A tyrosine on a helix, with a phenylalanine and a glutamate for neighbours, marks the site we are looking at. It belongs to a bacterial DUF1801 domain-containing protein, and our binder is a nanobody. Every structure and every change in binding here is computed, not measured.

Here is the target: MALREIILEFDAEISEAWKYRMPFFLFRQKMFCYLWIDRKTRQPYIGIVEGGKLTHPALIRGSRARMKIIRIEPEKDIPIKTIYNVLEMAQRFYQ

And here is the starting nanobody: EVQLVESGGGLVQAGGSLRLSCAASGFTSSRGKMTWYRQAPGKEREWVAAIYYFGVTFYADSVKGRFTISRDNSKNTVYLQMNSLKPEDTAVYYCNVKFKTGSGRALNYWGQGTQVTVSS

Folding the sequences together gives this model.
């Protein structure tokens, strides 16, 4: 719940949609990021659609071809500044 | 109707301080980012600082450590505390807000600006 609100409040142009059985967030009508839960660890994460174009210590590629994720530790405070820093970098690839 | 009113500008000696305010009225649903920009004569408008609804802040390198942005969400007002002012900070300072209307459109609003002049 809190992660959804944090993402929506990043920029007024962000809208929420459901695609591929997960909540996606659109920026200027294009897929921007999404929220999912890692099936093995049960950790929530934010998927960054254009993450492959970014370098940031919080971004993890794993086995993904193009996207990167931010893992969210459920027992810790949500790292809002880190999330917004990554979202600021990502939005620059959208027109 | 959305209105942004900047205040707090003026003439100050180098090393001094000023506190700018930007009061926003007429919002329907926006809790988004509020931003300060500045423009010196003959220069392009420059981003200065931003604050998000949840209190996260970002600063341009040229002002980091000297300027502090804050907001009062109950009044839709953002503040810019400017300390250790330099002649290079002389500019018209503009407040910018982006908000989503009741129809879901995102609109981008600018204030008229407030002059800050720093003398040596």
């Amino acid at each position: 719940m809190a992660l959804r609100e944090i993402i929506l409040e990043f920029d007024a142009e962000i809208s929420e949609a459901w695609k591929y059985r997960m909540p996606f967030f659109l920026f200027r009508q294009k897929m921007f990021c999404y929220l999912w839960i890692d099936r093995k660890t049960r950790q929530p994460y934010i998927g960054i659609v254009e993450g492959g174009k970014l370098t940031h210590p919080a971004l993890i590629r794993g086995s993904r071809a193009r996207m990167k994720i931010i893992r969210i530790e459920p027992e810790k405070d949500i790292p809002i500044k880190t999330i917004y820093n990554v979202l600021e970098m990502a939005q620059r690839f959208y027109q | 109707e959305v209105q942004l009113v900047e205040s707090g500008g003026g003439l100050v000696q180098a090393g001094g301080s000023l506190r700018l305010s930007c009061a926003a009225s007429g919002f329907t649903s926006s809790r988004g980012k509020m931003t300060w920009y500045r423009q010196a004569p003959g220069k392009e408008r420059e981003w200065v600082a931003a604050i998000y609804y949840f209190g996260v802040t970002f600063y341009a390198d040229s002002v980091k450590g000297r300027f502090t942005i804050s907001r009062d969400n109950s009044k839709n007002t953002v503040y810019l505390q400017m300390n250790s002012l330099k002649p290079e900070d002389t500019a018209v300072y503009y407040c910018n807000v982006k908000f989503k209307t009741g129809s879901g459109r995102a609109l981008n609003y600018w204030g008229q600006g407030t002059q800050v002049t720093v003398s040596s």

Numbering runs sequentially along each chain, without an antibody scheme. That tyrosine is the target's Tyr84, and the binder's CDR2 loop covers it. CDR1 pairs with the target's Glu5, Glu9 and Glu88, while CDR3 lies along its stretch from Asp11 to Ile14. Each variant is made from the best design so far, the incumbent, and compared with it.

We begin with L107I, at a CDR3 leucine that has no lasting contact with the target. The variant's predicted grip is no tighter or looser than before. Isoleucine finds no partner either, and leucine stays.

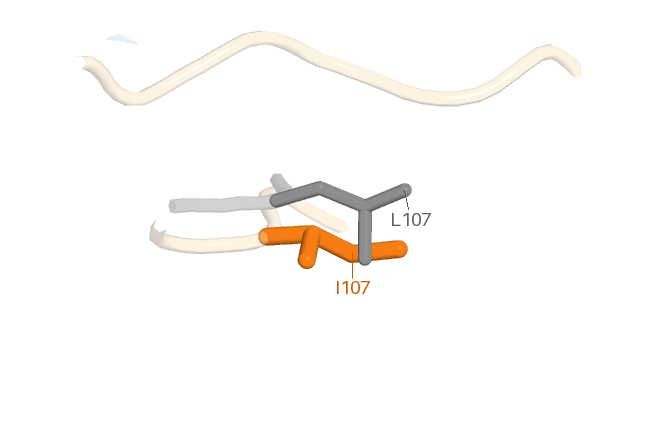
L107I, with the old side chain gray and the new one orange; target residues, blue in other close-ups, are too distant to appear. Only one of the repeated predictions is pictured each time, with dashes for its possible hydrogen bonds; some don't hold up in repeat predictions, and the text doesn't count them.

V56S replaces a CDR2 valine nestled against the target's Ile80, Lys81 and Tyr84. The modelled grip is thereby loosened. The serine variant cannot be placed reliably, but a small polar group probably suits this greasy patch poorly. We keep valine.

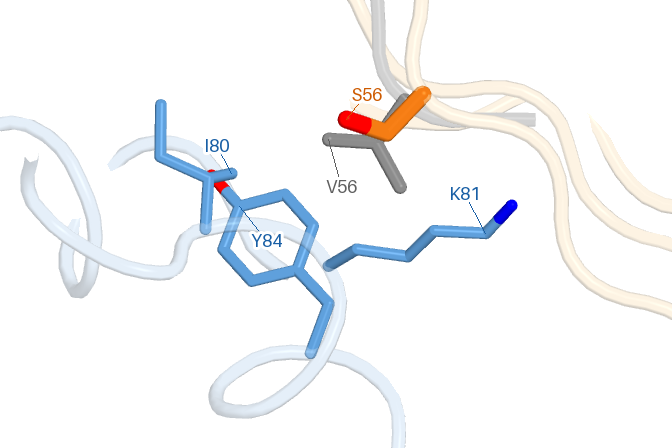
V56S beside the target's Ile80, Lys81 and Tyr84.

F58G removes a CDR2 ring that rests on the target's Lys81, Tyr84 and Asn85. Due to this edit, the computed interaction is reinforced. Glycine makes no stable contact, and the binder's Arg31 stops leaning on the target's Glu9. But binder Lys33 gains a salt bridge to Asp11 and a hydrogen bond to Gln91, and framework Trp47 bonds to Glu88. Perhaps the ring was obstructing a better seating. This variant becomes the incumbent.

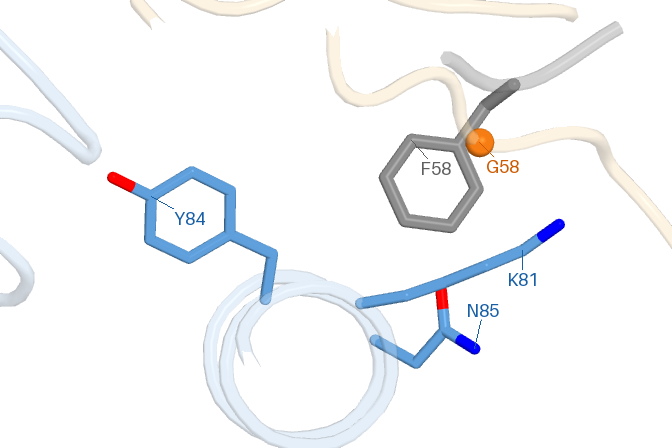
F58G beside the target's Lys81, Tyr84 and Asn85.

Y52V changes a CDR2 tyrosine that lies against the target's Phe10 and Tyr84 and hydrogen-bonds to its Glu88. The calculation suggests far poorer binding. No trustworthy pose emerges, though valine can offer neither the ring nor the hydroxyl. Tyrosine stays.

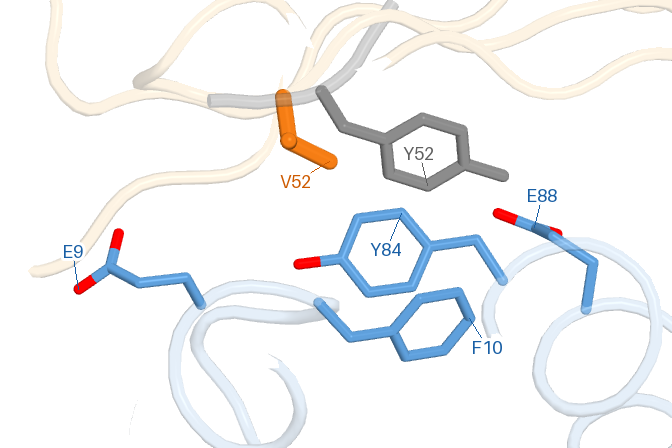
Y52V with the target's Glu9, Phe10, Tyr84 and Glu88.

F54L alters a CDR2 phenylalanine now touching the target's Met1, Ile6, Glu9 and Tyr84. The edit is predicted to make the nanobody bind better. Leucine only grazes the target's Ile80, but the binder's neighbouring Tyr53 settles against Glu5 and Tyr84, hydrogen-bonding to the former. A smaller hydrophobic side chain may give the loop room to settle. We carry F54L forward.

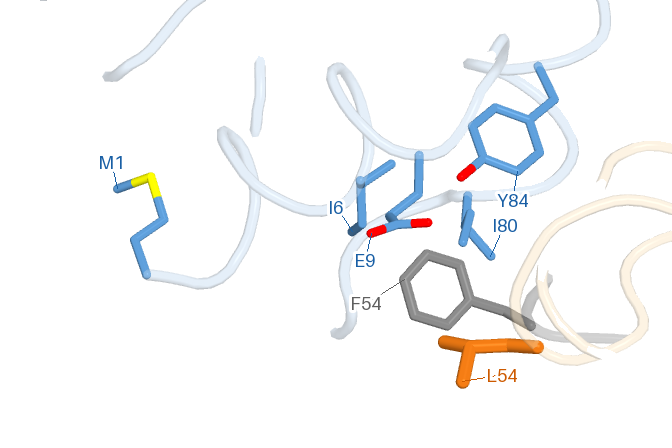
F54L among the target's Met1, Ile6, Glu9, Ile80 and Tyr84.

A106P takes us to CDR3, where alanine rests on the target's Ala12 and Glu13. With proline in place, the target is expected to be engaged about as well as by the incumbent. Proline touches the same residues and apparently adds nothing, so alanine remains.

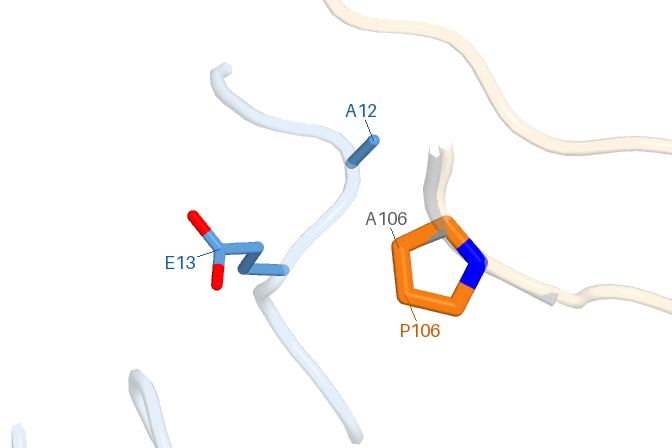
A106P beside the target's Ala12 and Glu13.

K100R swaps a CDR3 lysine that touches the target's Ala12 and hydrogen-bonds to the backbone of its Ile14. This variant's computed grip is about the same as before. Arginine adds bonds to the target backbone at Leu8, Asp11 and Ala12, while binder Lys98 stops resting on Glu13. Extra hydrogen bonds may gain little when they merely replace bonds to water. Lysine stays.

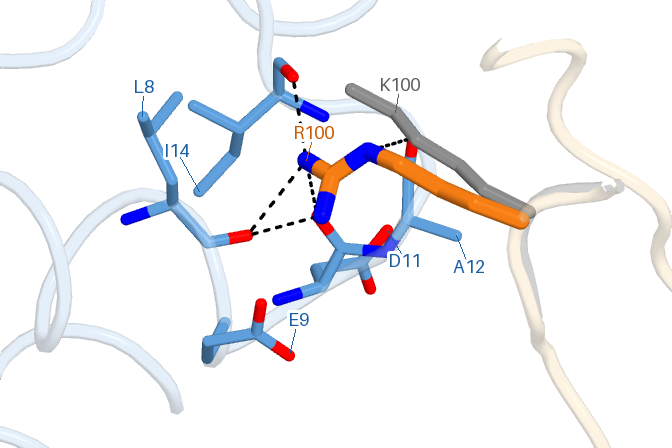
K100R with the target's Leu8, Glu9, Asp11, Ala12 and Ile14.

K98H alters the CDR3 lysine that forms salt bridges with the target's Asp11 and Glu13, close to its positive Arg28. The predicted grip loosens as a result. Histidine hydrogen-bonds to both acids and touches Ala12, but the salt bridges go, and binder Lys33 no longer presses on Asp11. A full positive charge seems worth having despite the nearby arginine, and we retain lysine.

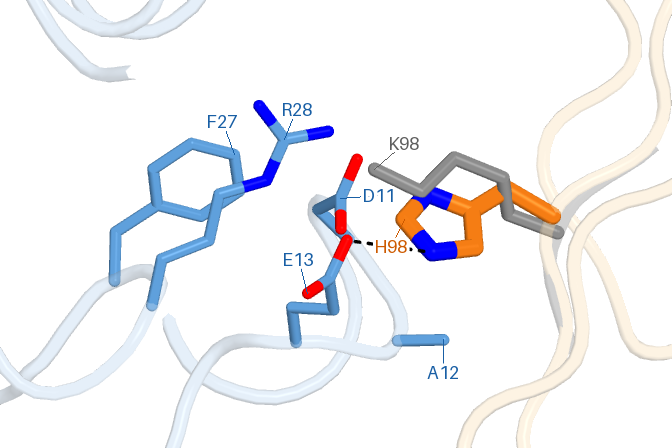
K98H with the target's Asp11, Ala12, Glu13, Phe27 and Arg28.

Y53V replaces the CDR2 tyrosine that hydrogen-bonds to the target's Glu5 and lies against that residue, Glu9 and Tyr84. Through this edit, the modelled interaction is strengthened. Valine just brushes Glu9, and binder Lys98 loses its packing against Glu13, but binder Leu54 now fits against Ile6 and Glu9. Less bulk here probably lets that leucine seat itself. Y53V joins the incumbent.

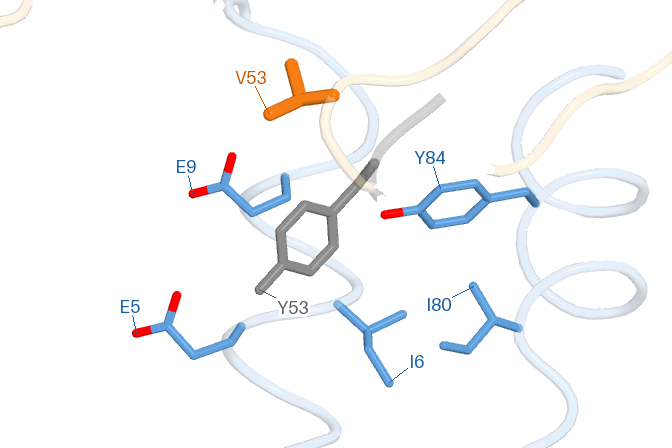
Y53V among the target's Glu5, Ile6, Glu9, Ile80 and Tyr84.

Y52A returns to the binder tyrosine that meets the target's Phe10, Tyr84 and Glu88. Modelling suggests poorer binding. Alanine reaches only Tyr84, and binder Lys98 loses its packing against Asp11. A new contact between framework Trp47 and the target's Arg92 apparently cannot compensate, and the edit is dropped.

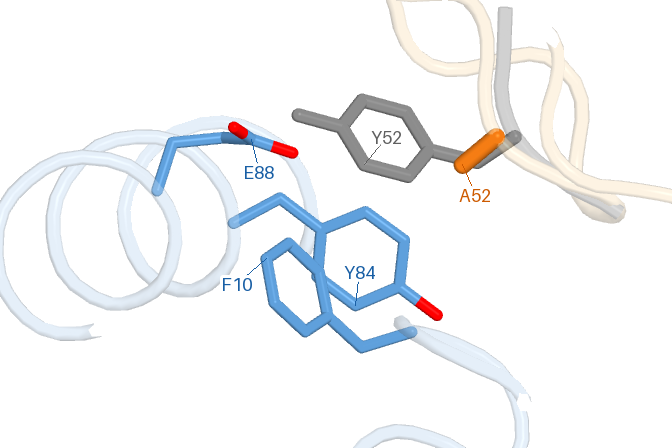
Y52A with the target's Phe10, Tyr84 and Glu88.

L54G removes the binder leucine now sitting on the target's Ile6 and Glu9. This is predicted to make the nanobody bind worse. Glycine holds no contact, although binder Lys33 gains a bond to the backbone of Phe10 and binder Tyr52 leans on Glu88. Since leucine outdoes both phenylalanine and glycine, a medium hydrophobic side chain seems to fit, and it stays.

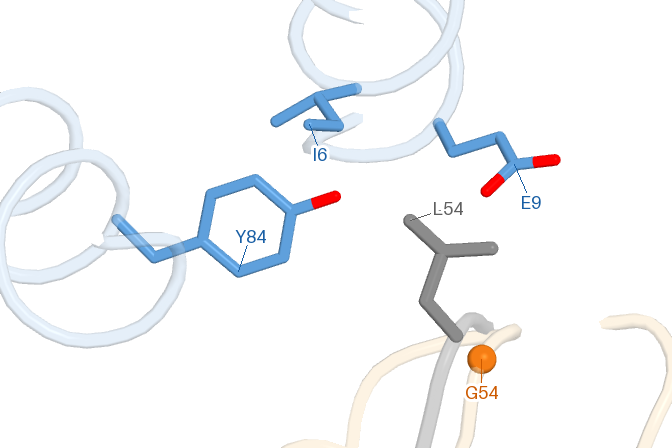
L54G beside the target's Ile6, Glu9 and Tyr84.

S29V changes a CDR1 serine with no persistent partner on the target. With valine in place, computed engagement about matches the incumbent's. Valine also stays out of the interface, which likely explains the tie, and serine remains.

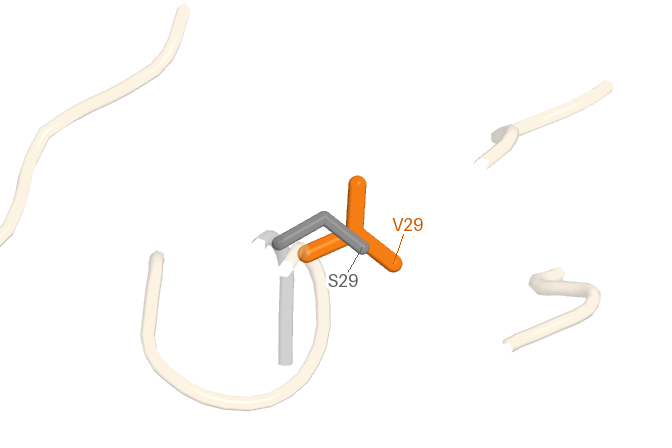
S29V, with no target residue near enough to draw.

V53M lengthens the binder side chain that just brushes the target's Glu9. The variant's predicted grip is looser than before. Methionine lies against both Glu9 and Asp11, so more contact is no guarantee. Like tyrosine, it may be too bulky for this acidic edge. We keep valine.

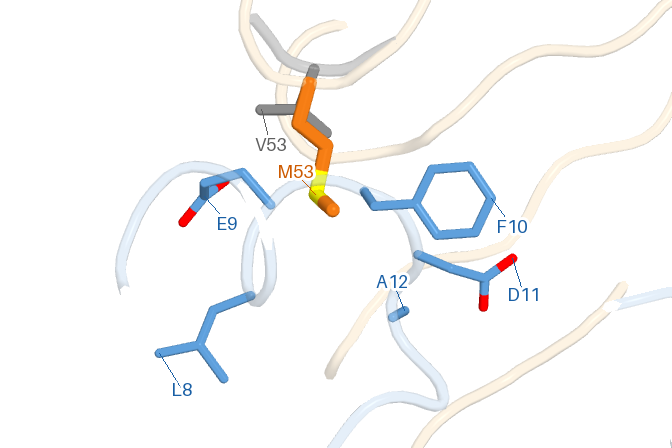
V53M with the target's Leu8, Glu9, Phe10, Asp11 and Ala12.

Y52F removes the hydroxyl that the binder offers to the target's Glu88, leaving the ring that meets Phe10 and Tyr84. The modelled grip is thereby weakened. The ring contacts survive, but the hydrogen bond goes, and binder Trp47 and Lys98 change contacts as they do with alanine. The hydroxyl appears to matter, so tyrosine stays.

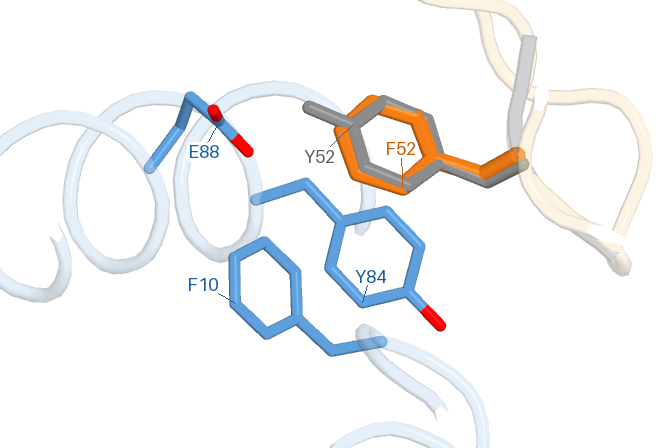
Y52F with the target's Phe10, Tyr84 and Glu88.

L107I comes up again on the present incumbent, whose leucine still lacks a regular target contact. The computed interaction is essentially undisturbed. Isoleucine makes no lasting contact either and is not adopted.

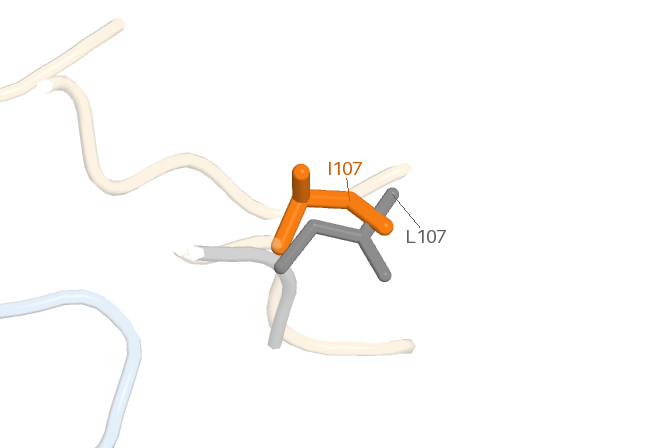
L107I, with no target residue within drawing distance.

Y52H puts a smaller, polar ring where the binder's tyrosine meets the target's Phe10, Tyr84 and Glu88. The calculation points to poorer binding. Yet histidine keeps all three partners, including the hydrogen bond to Glu88, and adds one to the backbone of Phe10. Elsewhere, binder Leu54 reaches Met1, and binder Lys98 again loses its packing against Asp11. These contacts do not clearly explain the result. Tyrosine remains.

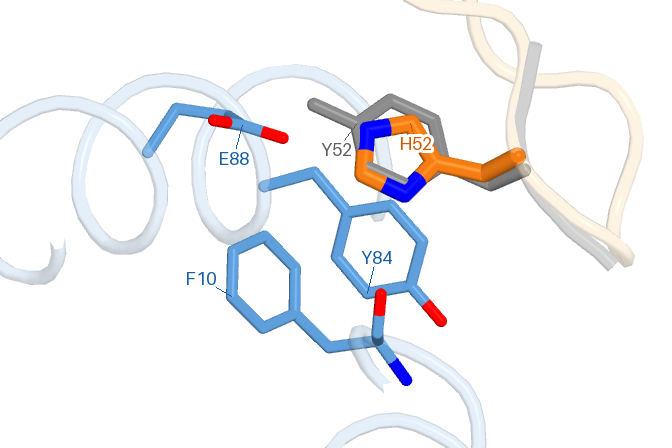
Y52H with the target's Phe10, Tyr84 and Glu88.

T57K puts a positive charge where a CDR2 threonine skims the target's Lys81. The nanobody is expected to bind much as before. The new lysine also only skims Lys81, probably too lightly for repulsion to count. Threonine stays.

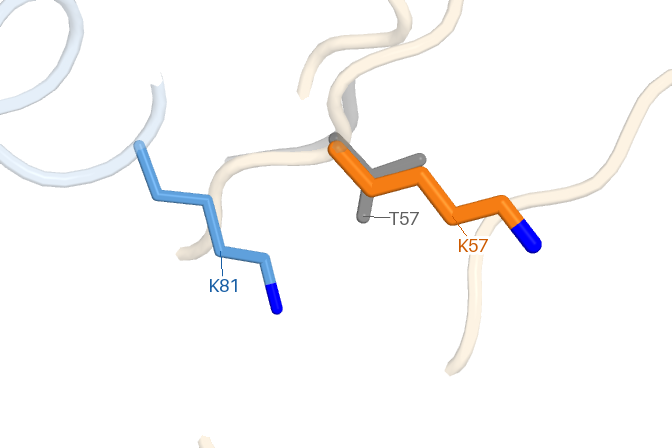
T57K near the target's Lys81.

T57L makes that same threonine, at the fringe of the target's Lys81, hydrophobic. With leucine in place, predicted engagement is on a par with the incumbent's. The contact remains glancing, suggesting that this position contributes little, and the incumbent stands.

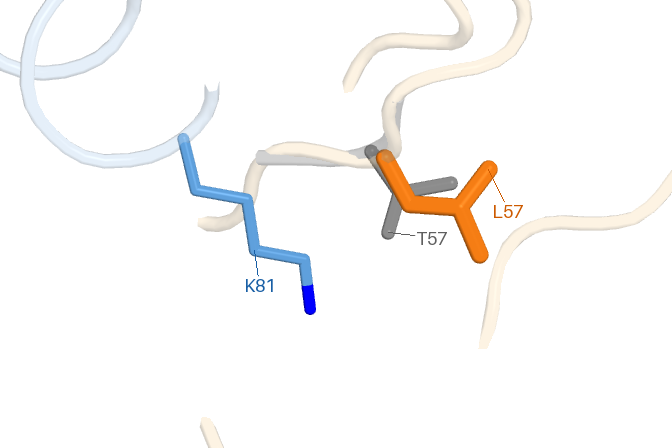
T57L near the target's Lys81.

The best design overall is therefore Y53V/F54L/F58G. It is predicted to bind far better than the starting nanobody, and its interface is modelled with confidence.

Here is its sequence: EVQLVESGGGLVQAGGSLRLSCAASGFTSSRGKMTWYRQAPGKEREWVAAIYVLGVTGYADSVKGRFTISRDNSKNTVYLQMNSLKPEDTAVYYCNVKFKTGSGRALNYWGQGTQVTVSS

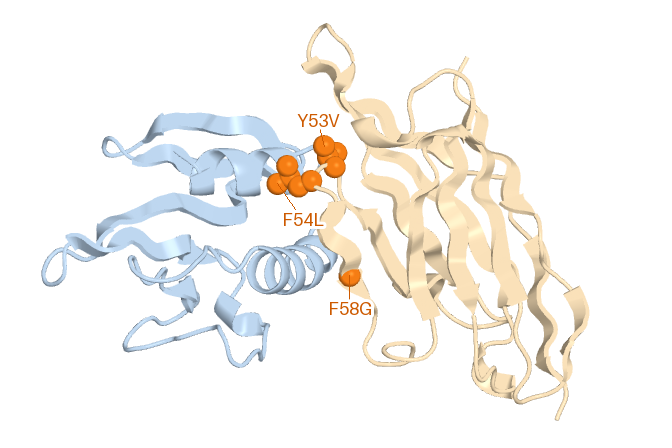
The whole final complex, with the target pale blue, the binder pale orange and the side chains changed by Y53V/F54L/F58G as orange spheres.

So what does this target want from a binder? The predictions favor tyrosine at binder position 52, with its ring against the target's Phe10 and Tyr84 and its hydroxyl on Glu88; valine, alanine, phenylalanine and histidine all fall short. Beside it they favor modest hydrophobic side chains, Leu54 on the target's Ile6 and Glu9, and Val56 on its Ile80, Lys81 and Tyr84.

They also favor a positive charge at binder position 98, facing the target's Asp11 and Glu13. The binder's Lys33 bridges to Asp11 and Glu88, and its Trp47 bonds to Glu88, though neither is tested by an edit. At binder position 100, lysine or arginine can hold the target backbone, and at 106 alanine or proline will do. The edits tried at 29, 57 and 107 make little difference.

As for what to avoid in the binder, the predictions argue against serine at 56, either phenylalanine or glycine at 54, and bulk at 53 and 58, where giving up direct contacts seems to let the rest of the interface fit better.